# Nanobody edits against a bacterial HTH arsR-type domain-containing protein

The target is a bacterial HTH arsR-type domain-containing protein: MKLKIKDEISEGTASRVAELFNALSDTSRILLLVALLHHERNVGSLAEMARISESAVSHHLRNLRLLHLVRARKQGRQVFYRLDDDHISDLIRSGLDHVQHG

The starting nanobody, numbered sequentially along its chain: ELQLVESGGGLVQAGGSLTVSCAASGFTFSKHKMHWSRQAPGKERELVATIFLLGFTDYADTVKGRFTISRDNAKNTLYLQMNSLKPEDTAMYYCARGPVNPGDSGYWGQGTQVTVSG

Co-folded model of the target and the binder:
Amino acid sequence: MKLKIKDEISEGTASRVAELFNALSDTSRILLLVALLHHERNVGSLAEMARISESAVSHHLRNLRLLHLVRARKQGRQVFYRLDDDHISDLIRSGLDHVQHG
Amino acid sequence: ELQLVESGGGLVQAGGSLTVSCAASGFTFSKHKMHWSRQAPGKERELVATIFLLGFTDYADTVKGRFTISRDNAKNTLYLQMNSLKPEDTAMYYCARGPVNPGDSGYWGQGTQVTVSG
């Protein structure tokens, strides 16, 4: 079957894409996502890198998890976060390249 | 079964060049960003380079301008071209998928040794 390129998407799909980009429209959330581009990190590390409280980091991470931008993994008593998949990694990296004229 | 197999390491004089390779199998290579990391004796493993799905690359400051990461998705192979090698580049070099520090949830190869003399 040949792949056809479509110029139309459903309103439901458009809404989900809009939610994704809305989640990215926050400086603190961008700092957290960038901190995760190469490493998984716990809340303490993320708070240090984004220069906000651990409580604020946890709040952002809950929102990002609900939108499938990050995922969590338990290791002993610590919880580590990573980007949910590498399409998200490339989305963030593309945005950085664009603003930096990469 | 997921496998990452590094090769191409060896002994090289300072100022020389070397390319190391990583053969990947057991997953859809083209859908994952990939990394090279290295670990010198007595030191912690450090990220060397990353290549993203769309071809963006990131490098550690200590190797910028000297090392080039690339990938061939048709051959499921990751490469690291190392030029202007220094004794400080001596390390075991690891191919990795996913987060890249020891103890992270990523997948790692067994490594290939690069030794830079002089």

All structures here are computer models, and every effect on binding is predicted from them rather than measured.

## 1. D58->G

Binding is evaluated for D58->G, which is predicted to hurt it badly. In the starting design, this CDR2 aspartate hydrogen-bonds to target H38 and forms a salt bridge with target R93. Glycine can do neither, which may be why the variant finds no reliable placement. The starting design remains the incumbent.

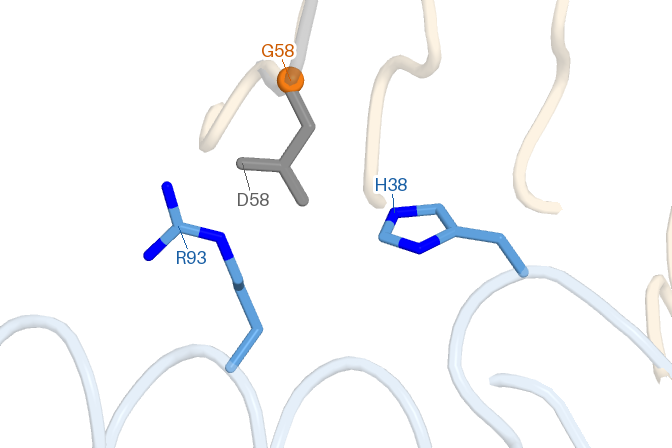
D58->G overlaid on the earlier pose near target H38 and R93, with the old side chain gray, the new residue orange and target residues blue. Only one of the repeated predictions is pictured each time, with dashes for its possible hydrogen bonds; the discussion ignores those that don't recur across predictions.

## 2. F52->Y, L53->N, F56->H

For the variant with F52->Y, L53->N and F56->H, predicted binding strength shrinks sharply. The original CDR2 residues lie along the target helix from D86 to D97. Each replacement is more polar and may cover that helix less well, but the modelled complex is too uncertain to show how. The incumbent stays.

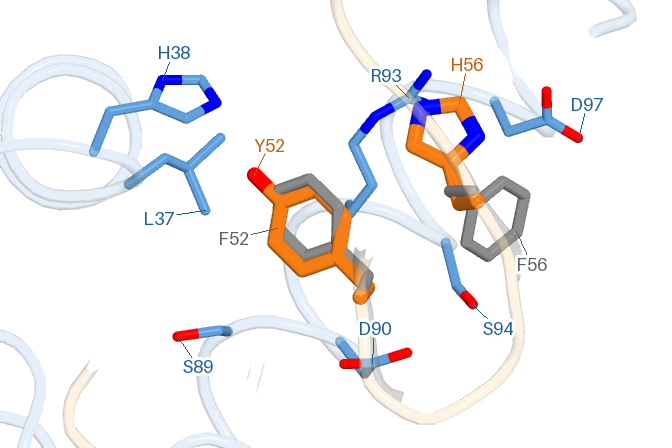
F52->Y and F56->H overlaid on the earlier pose, with target S89, D90, R93, S94 and D97.

## 3. K33->G, L53->W, S105->A

Combining K33->G, L53->W and S105->A greatly hurts predicted binding. Glycine removes the CDR1 lysine side chain that reaches target L37 and S89, tryptophan adds bulk beside target H87, and alanine drops a CDR3 hydroxyl that bonds to target E40 and R82. Any of these could matter. No convincing complex emerges, and none is kept.

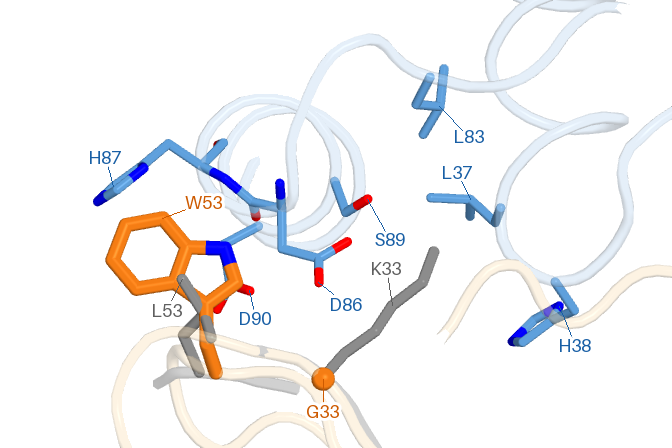
K33->G and L53->W overlaid on the earlier pose, with target L37, D86, H87, S89 and D90.

## 4. F52->Y, D58->Q, N101->S

With F52->Y, D58->Q and N101->S, recognition of the target is predicted to be much poorer. Glutamine lacks the charge that pairs with target R93, tyrosine adds a hydroxyl near the same helix, and serine shortens the CDR3 side chain bonded to target H39. Without a dependable pose, the cause stays open. The incumbent holds.

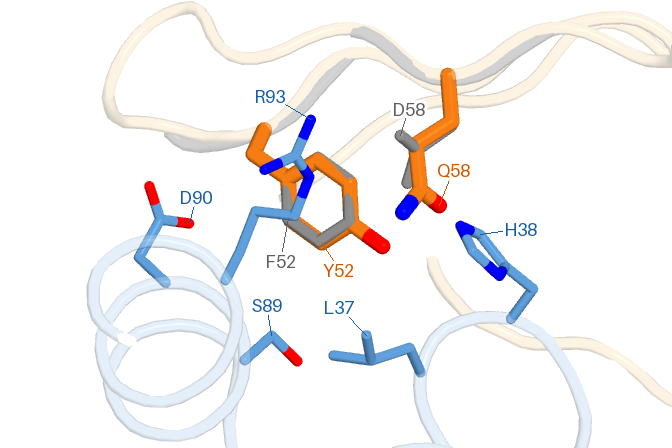
F52->Y and D58->Q overlaid on the earlier pose, with target H38, S89, D90 and R93.

## 5. T50->Y, G103->Y, S105->T

Evaluated together, T50->Y, G103->Y and S105->T are predicted to help binding. In CDR2, Y50 still rests against target H38 and adds a hydrogen bond to its backbone. In CDR3, Y103 trades a backbone bond to target R73 for packing against target Q75 and F80, while T105 loses the serine's contacts.

Elsewhere, binder K33 gains a salt bridge with target D86, and binder D104 no longer sits near the like-charged target E40. Better packing and less repulsion could both contribute, though no edit is isolated. This variant becomes the incumbent.

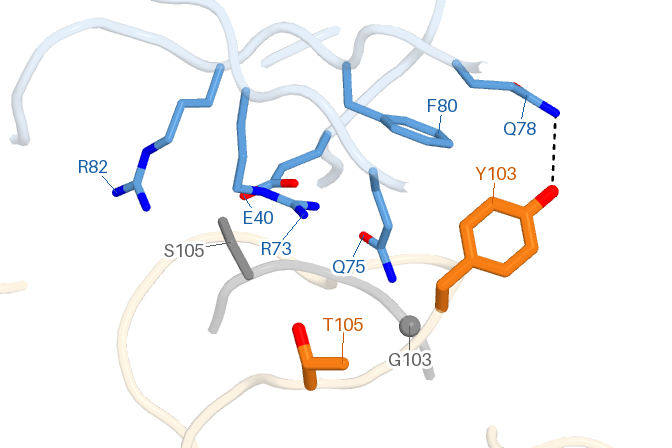
G103->Y and S105->T with target E40, R73, Q75, F80 and R82.

## 6. P99->D

For the P99->D variant, computed binding strength shrinks. This CDR3 proline nestles against target H39, E40 and R82, whereas aspartate makes only a backbone hydrogen bond to R82. Neighboring binder V100 also loses its backbone bonds to target H38 and E40, suggesting that proline holds the loop in a useful shape. P99 stays.

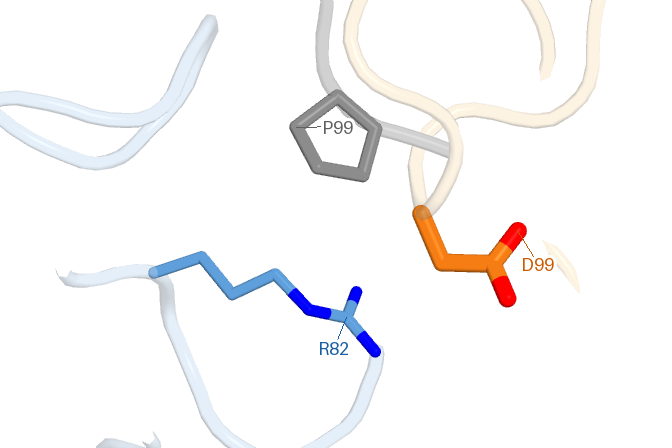
P99->D beside target R82, with the old binder overlaid on the new pose.

## 7. F52->Y, D58->G, Y103->R

The combination of F52->Y, D58->G and Y103->R severely hurts predicted binding and leaves the pose unresolved. D58->G was already very damaging alone, so it is the leading suspect. Arginine also replaces the binder ring lying against target Q75 and F80, but neither its effect nor that of F52->Y can be separated. All are dropped.

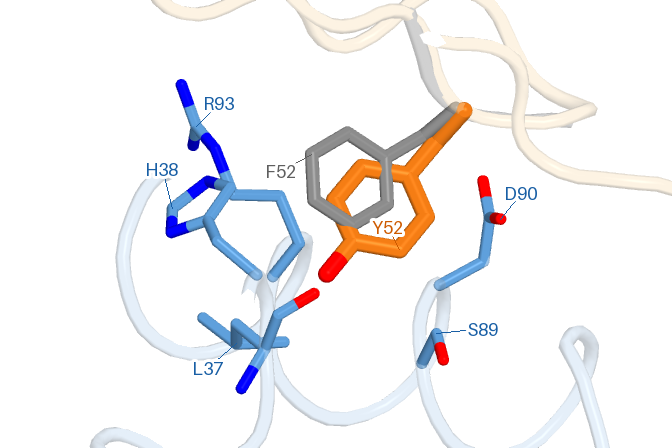
F52->Y overlaid on the earlier pose, with target L37, H38, S89 and R93.

## 8. K31->Y, N101->H, T105->Q

In the variant with K31->Y, N101->H and T105->Q, modelled recognition is far poorer, with no trustworthy placement. In the incumbent, K31 of CDR1 only grazes target D86, N101 hydrogen-bonds to target R73, and T105 has no stable partner. Such sparse contacts do not explain so large a loss. The incumbent stays.

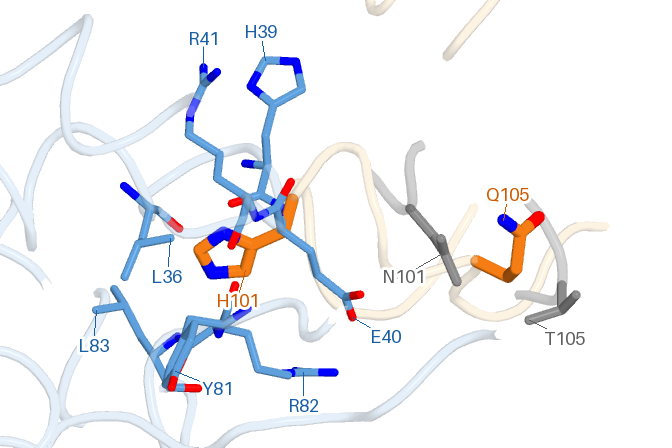
N101->H and T105->Q overlaid on the earlier pose, with target H39, E40 and R82.

## 9. L53->N, F56->H, P102->I

Binding is evaluated for L53->N, F56->H and P102->I, which together are predicted to hurt it greatly. As in step 2, polar residues replace hydrophobic ones along the target helix, and now the CDR3 proline touching target F80 goes too. Lost helix packing is a plausible cause, though the variant's geometry is uncertain. Nothing carries forward.

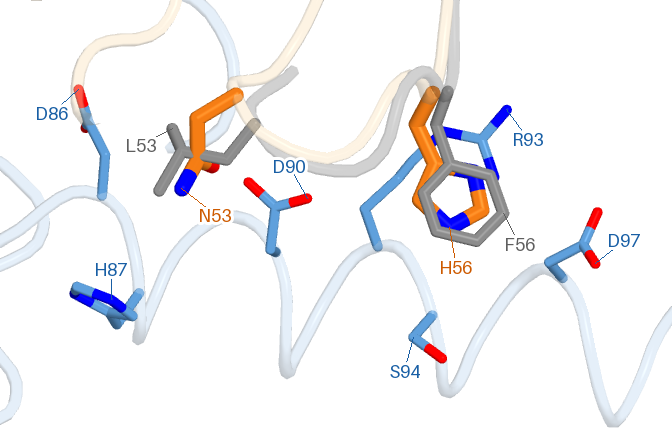
L53->N and F56->H overlaid on the earlier pose, with target D86, H87, R93, S94 and D97.

## 10. P102->N

For the P102->N variant, predicted binding strength persists at about the same level. The proline's contact with target F80 disappears, and asparagine finds no lasting substitute, so that contact probably contributes little. The incumbent keeps P102.

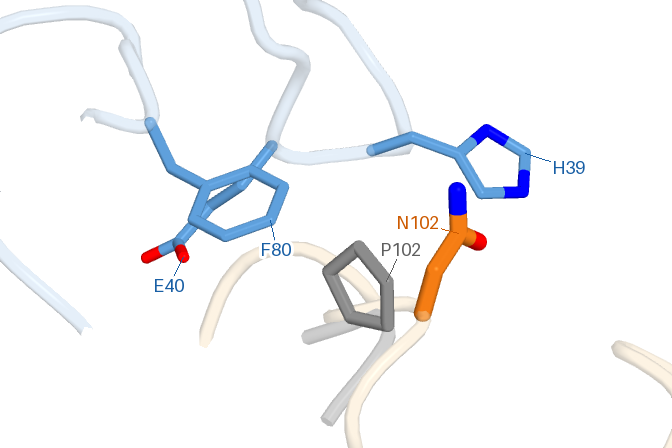
P102->N with target H39, E40 and F80.

## 11. F52->W

The F52->W edit badly hurts predicted binding. Binder F52 sits between target L37 and H38 on one side and target S89 and R93 on the other. The larger indole may not fit there, although the model offers no firm pose to confirm it. F52 stays.

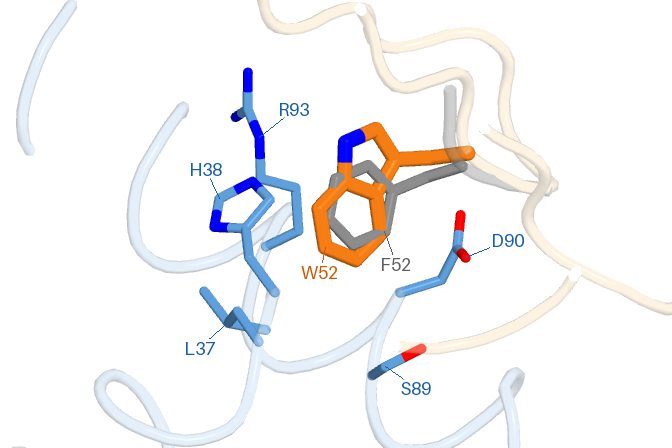
F52->W among target L37, H38, S89, D90 and R93.

## 12. F52->Y, F56->H, D58->E

With F52->Y, F56->H and D58->E, predicted recognition of the target is poorer. Binder Y52 hydrogen-bonds to target H38 but stops packing against it and L37. Binder H56 hydrogen-bonds to target S94 and D97, and E58 preserves the salt bridge with target R93. However, binder T57 loses its backbone bond to R93. The new polar contacts apparently fail to make up for the altered fit, and the incumbent holds.

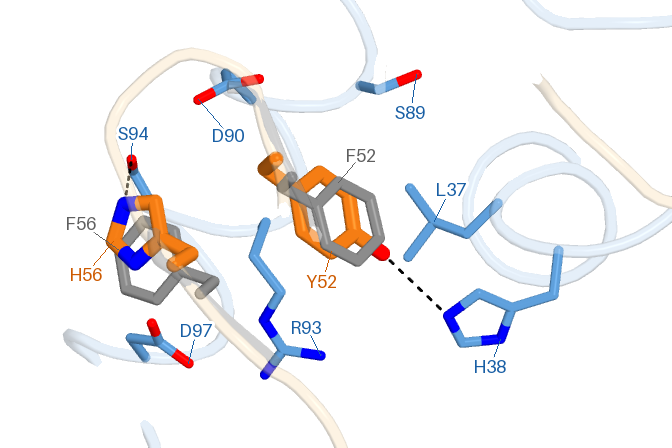
F52->Y and F56->H with target L37, H38, R93, S94 and D97.

## 13. L53->I, Y103->G, D104->G

Evaluated together, L53->I, Y103->G and D104->G are expected to help binding. Binder I53 keeps leucine's contacts and also packs against target D90. The CDR3 glycines only brush the target, but binder H32 gains a hydrogen bond to target D86, and binder N101 gains one to the backbone of target E40.

Binder K33 loses its salt bridge and Y50 its hydrogen bond. A closer helix fit or a more flexible, less acidic CDR3 may outweigh those losses. All the edits enter the new incumbent.

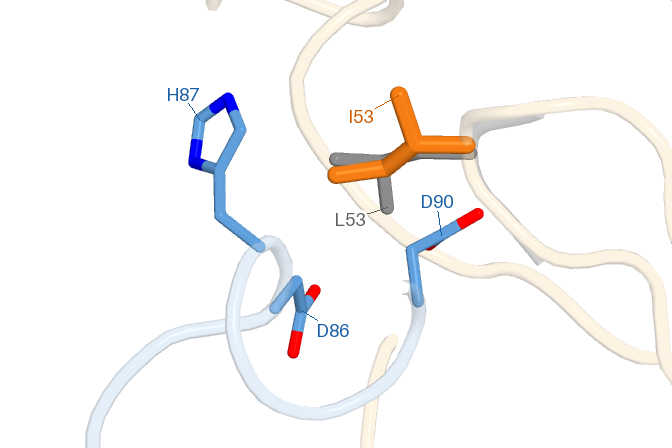
L53->I with target D86, H87 and D90.

## 14. D58->S

For the D58->S variant, modelled binding strength shrinks. Serine still touches and hydrogen-bonds to target H38, but the salt bridge with target R93 is gone, as are the bonds just gained by binder H32 and N101. This suggests that the charge matters even when H38 has a partner. D58 stays.

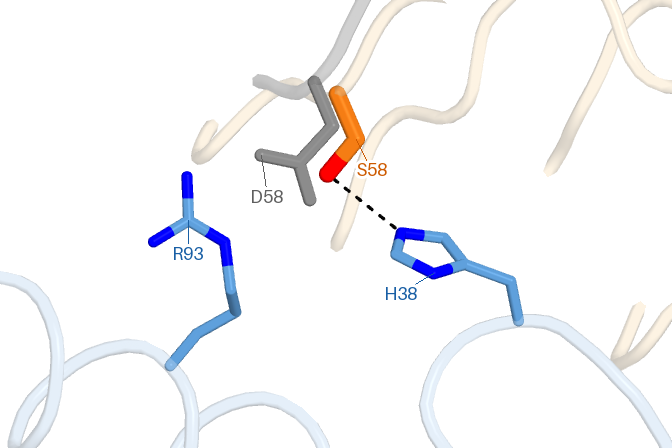
D58->S with target H38 and R93.

## 15. V100->A

The V100->A edit helps predicted binding. This CDR3 residue keeps its backbone-to-backbone hydrogen bond with target H38 but stops packing against it, while binder F52 gains that contact. The smaller side chain may let H38 settle against the aromatic ring. This variant becomes the incumbent.

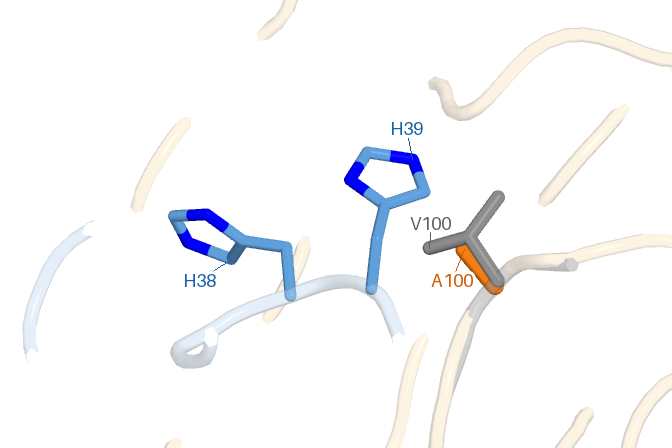
V100->A with target H38 and H39.

## 16. F52->Y, D58->Q, P99->L

In the variant with F52->Y, D58->Q and P99->L, computed recognition is much poorer, and no credible complex forms. The edits alter the ring beside target L37, remove the charge facing target R93, and replace the proline against target H39, E40 and R82. Earlier single edits suggest that all these binder positions are sensitive. The incumbent stays.

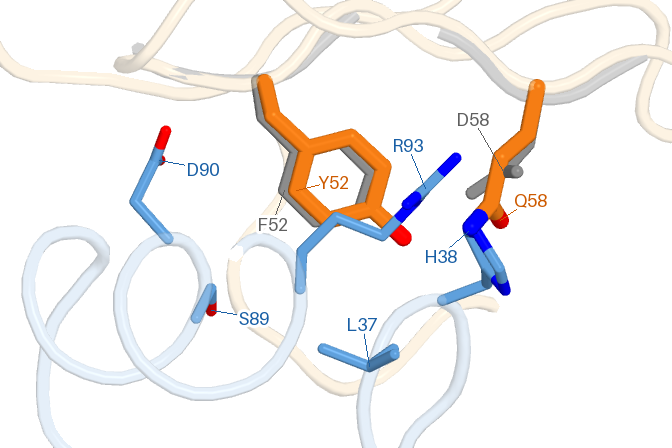
F52->Y and D58->Q overlaid on the earlier pose, with target L37, H38, D90 and R93.

## 17. D58->Y

Binding is evaluated for D58->Y, which is predicted to hurt it. Tyrosine leans on target H38 but supplies neither the hydrogen bond to it nor the salt bridge with target R93. As with glycine and serine, the missing charge is a likely cause. D58 is retained.

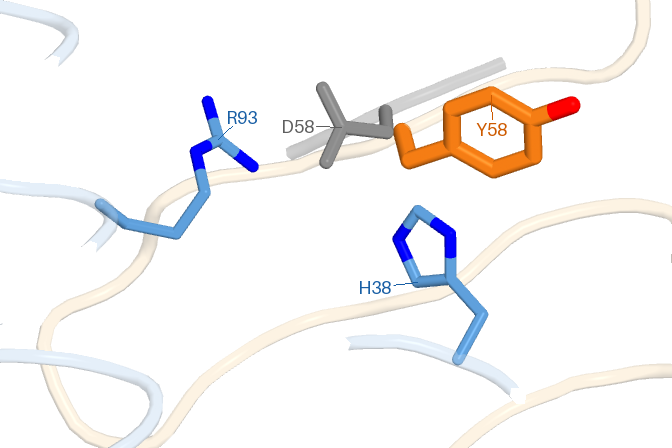
D58->Y with target H38 and R93.

## 18. K33->V

For the K33->V variant, predicted binding strength shrinks drastically. Valine keeps the contacts with target D86 but loses the hydrogen bonds to target S89 and the L37 backbone. Contacts also shift in CDR3, and binder T57 lets go of target R93. Lysine's reach and amino group appear to be what this site needs, and K33 stays.

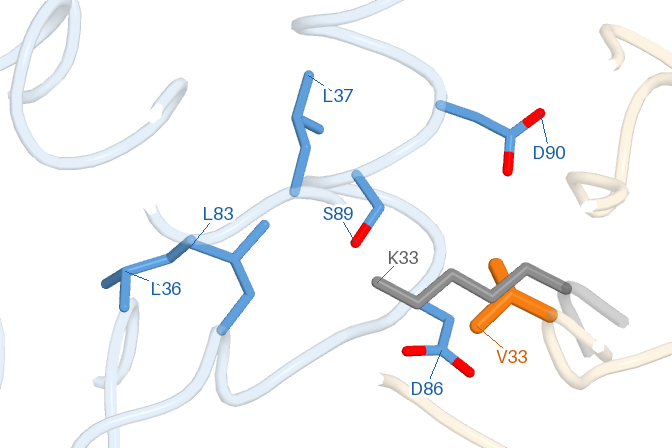
K33->V with target L37, D86 and S89.

## 19. Y50->H, T57->Y, G98->Q

Combining Y50->H, T57->Y and G98->Q strongly hurts predicted binding. In the incumbent, Y50 lies against target H38, T57 bonds through its backbone to target R93, and G98 of CDR3 skims target R82. Glutamine might crowd the loop, but with simultaneous edits and no settled pose, that is a guess. None is kept.

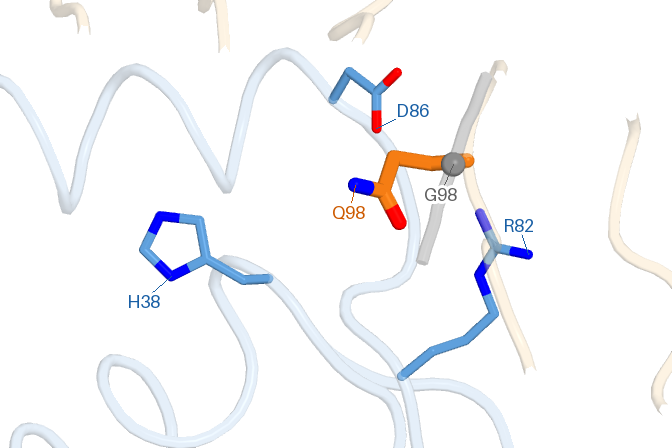
G98->Q overlaid on the earlier pose, with target H38, R82 and D86.

## The overall design and what the target wants

The best design is the incumbent from step 15: ELQLVESGGGLVQAGGSLTVSCAASGFTFSKHKMHWSRQAPGKERELVAYIFILGFTDYADTVKGRFTISRDNAKNTLYLQMNSLKPEDTAMYYCARGPANPGGTGYWGQGTQVTVSG

It differs from the start by T50->Y, L53->I, V100->A, D104->G and S105->T. It is predicted to bind far better, with moderate confidence in the modelled interface.

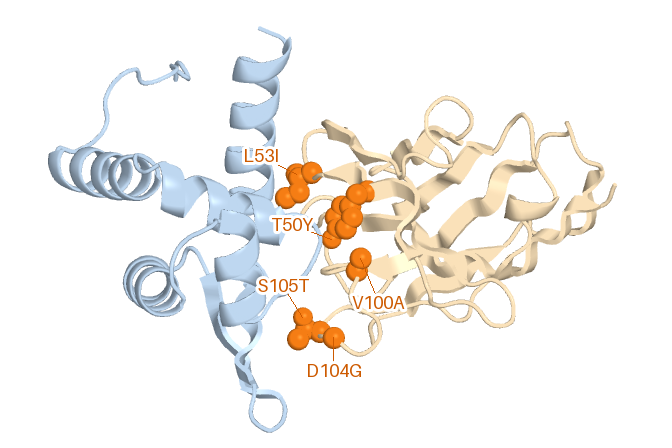
The whole final complex, with the target pale blue, the binder pale orange and side chains that differ from the start as orange spheres.

The predictions favor a hydrophobic CDR2 face along the target helix from D86 to D97, made of binder F52, I53, L54 and F56. Phenylalanine at 52 also reaches target L37 and H38, and binder L47 and Y50 rest against H38 too. The favored polar anchors are binder K33, a long hydrogen-bond donor for target L37 and S89, and binder D58, a short acid for target H38 and R93.

In CDR3, the models favor proline at 99 and a small residue at 100 against the target loop from H38 to E40, which binder N101 also contacts. Binder T105 bonds to target E40 and R82 in the final model, though its own contribution is never isolated. Binder position 102 tolerates asparagine.

The predictions argue against shortening binder K33, neutralizing D58, enlarging F52 to tryptophan or replacing P99. They also disfavor making the CDR2 face more polar at several positions at once, even when that adds hydrogen bonds.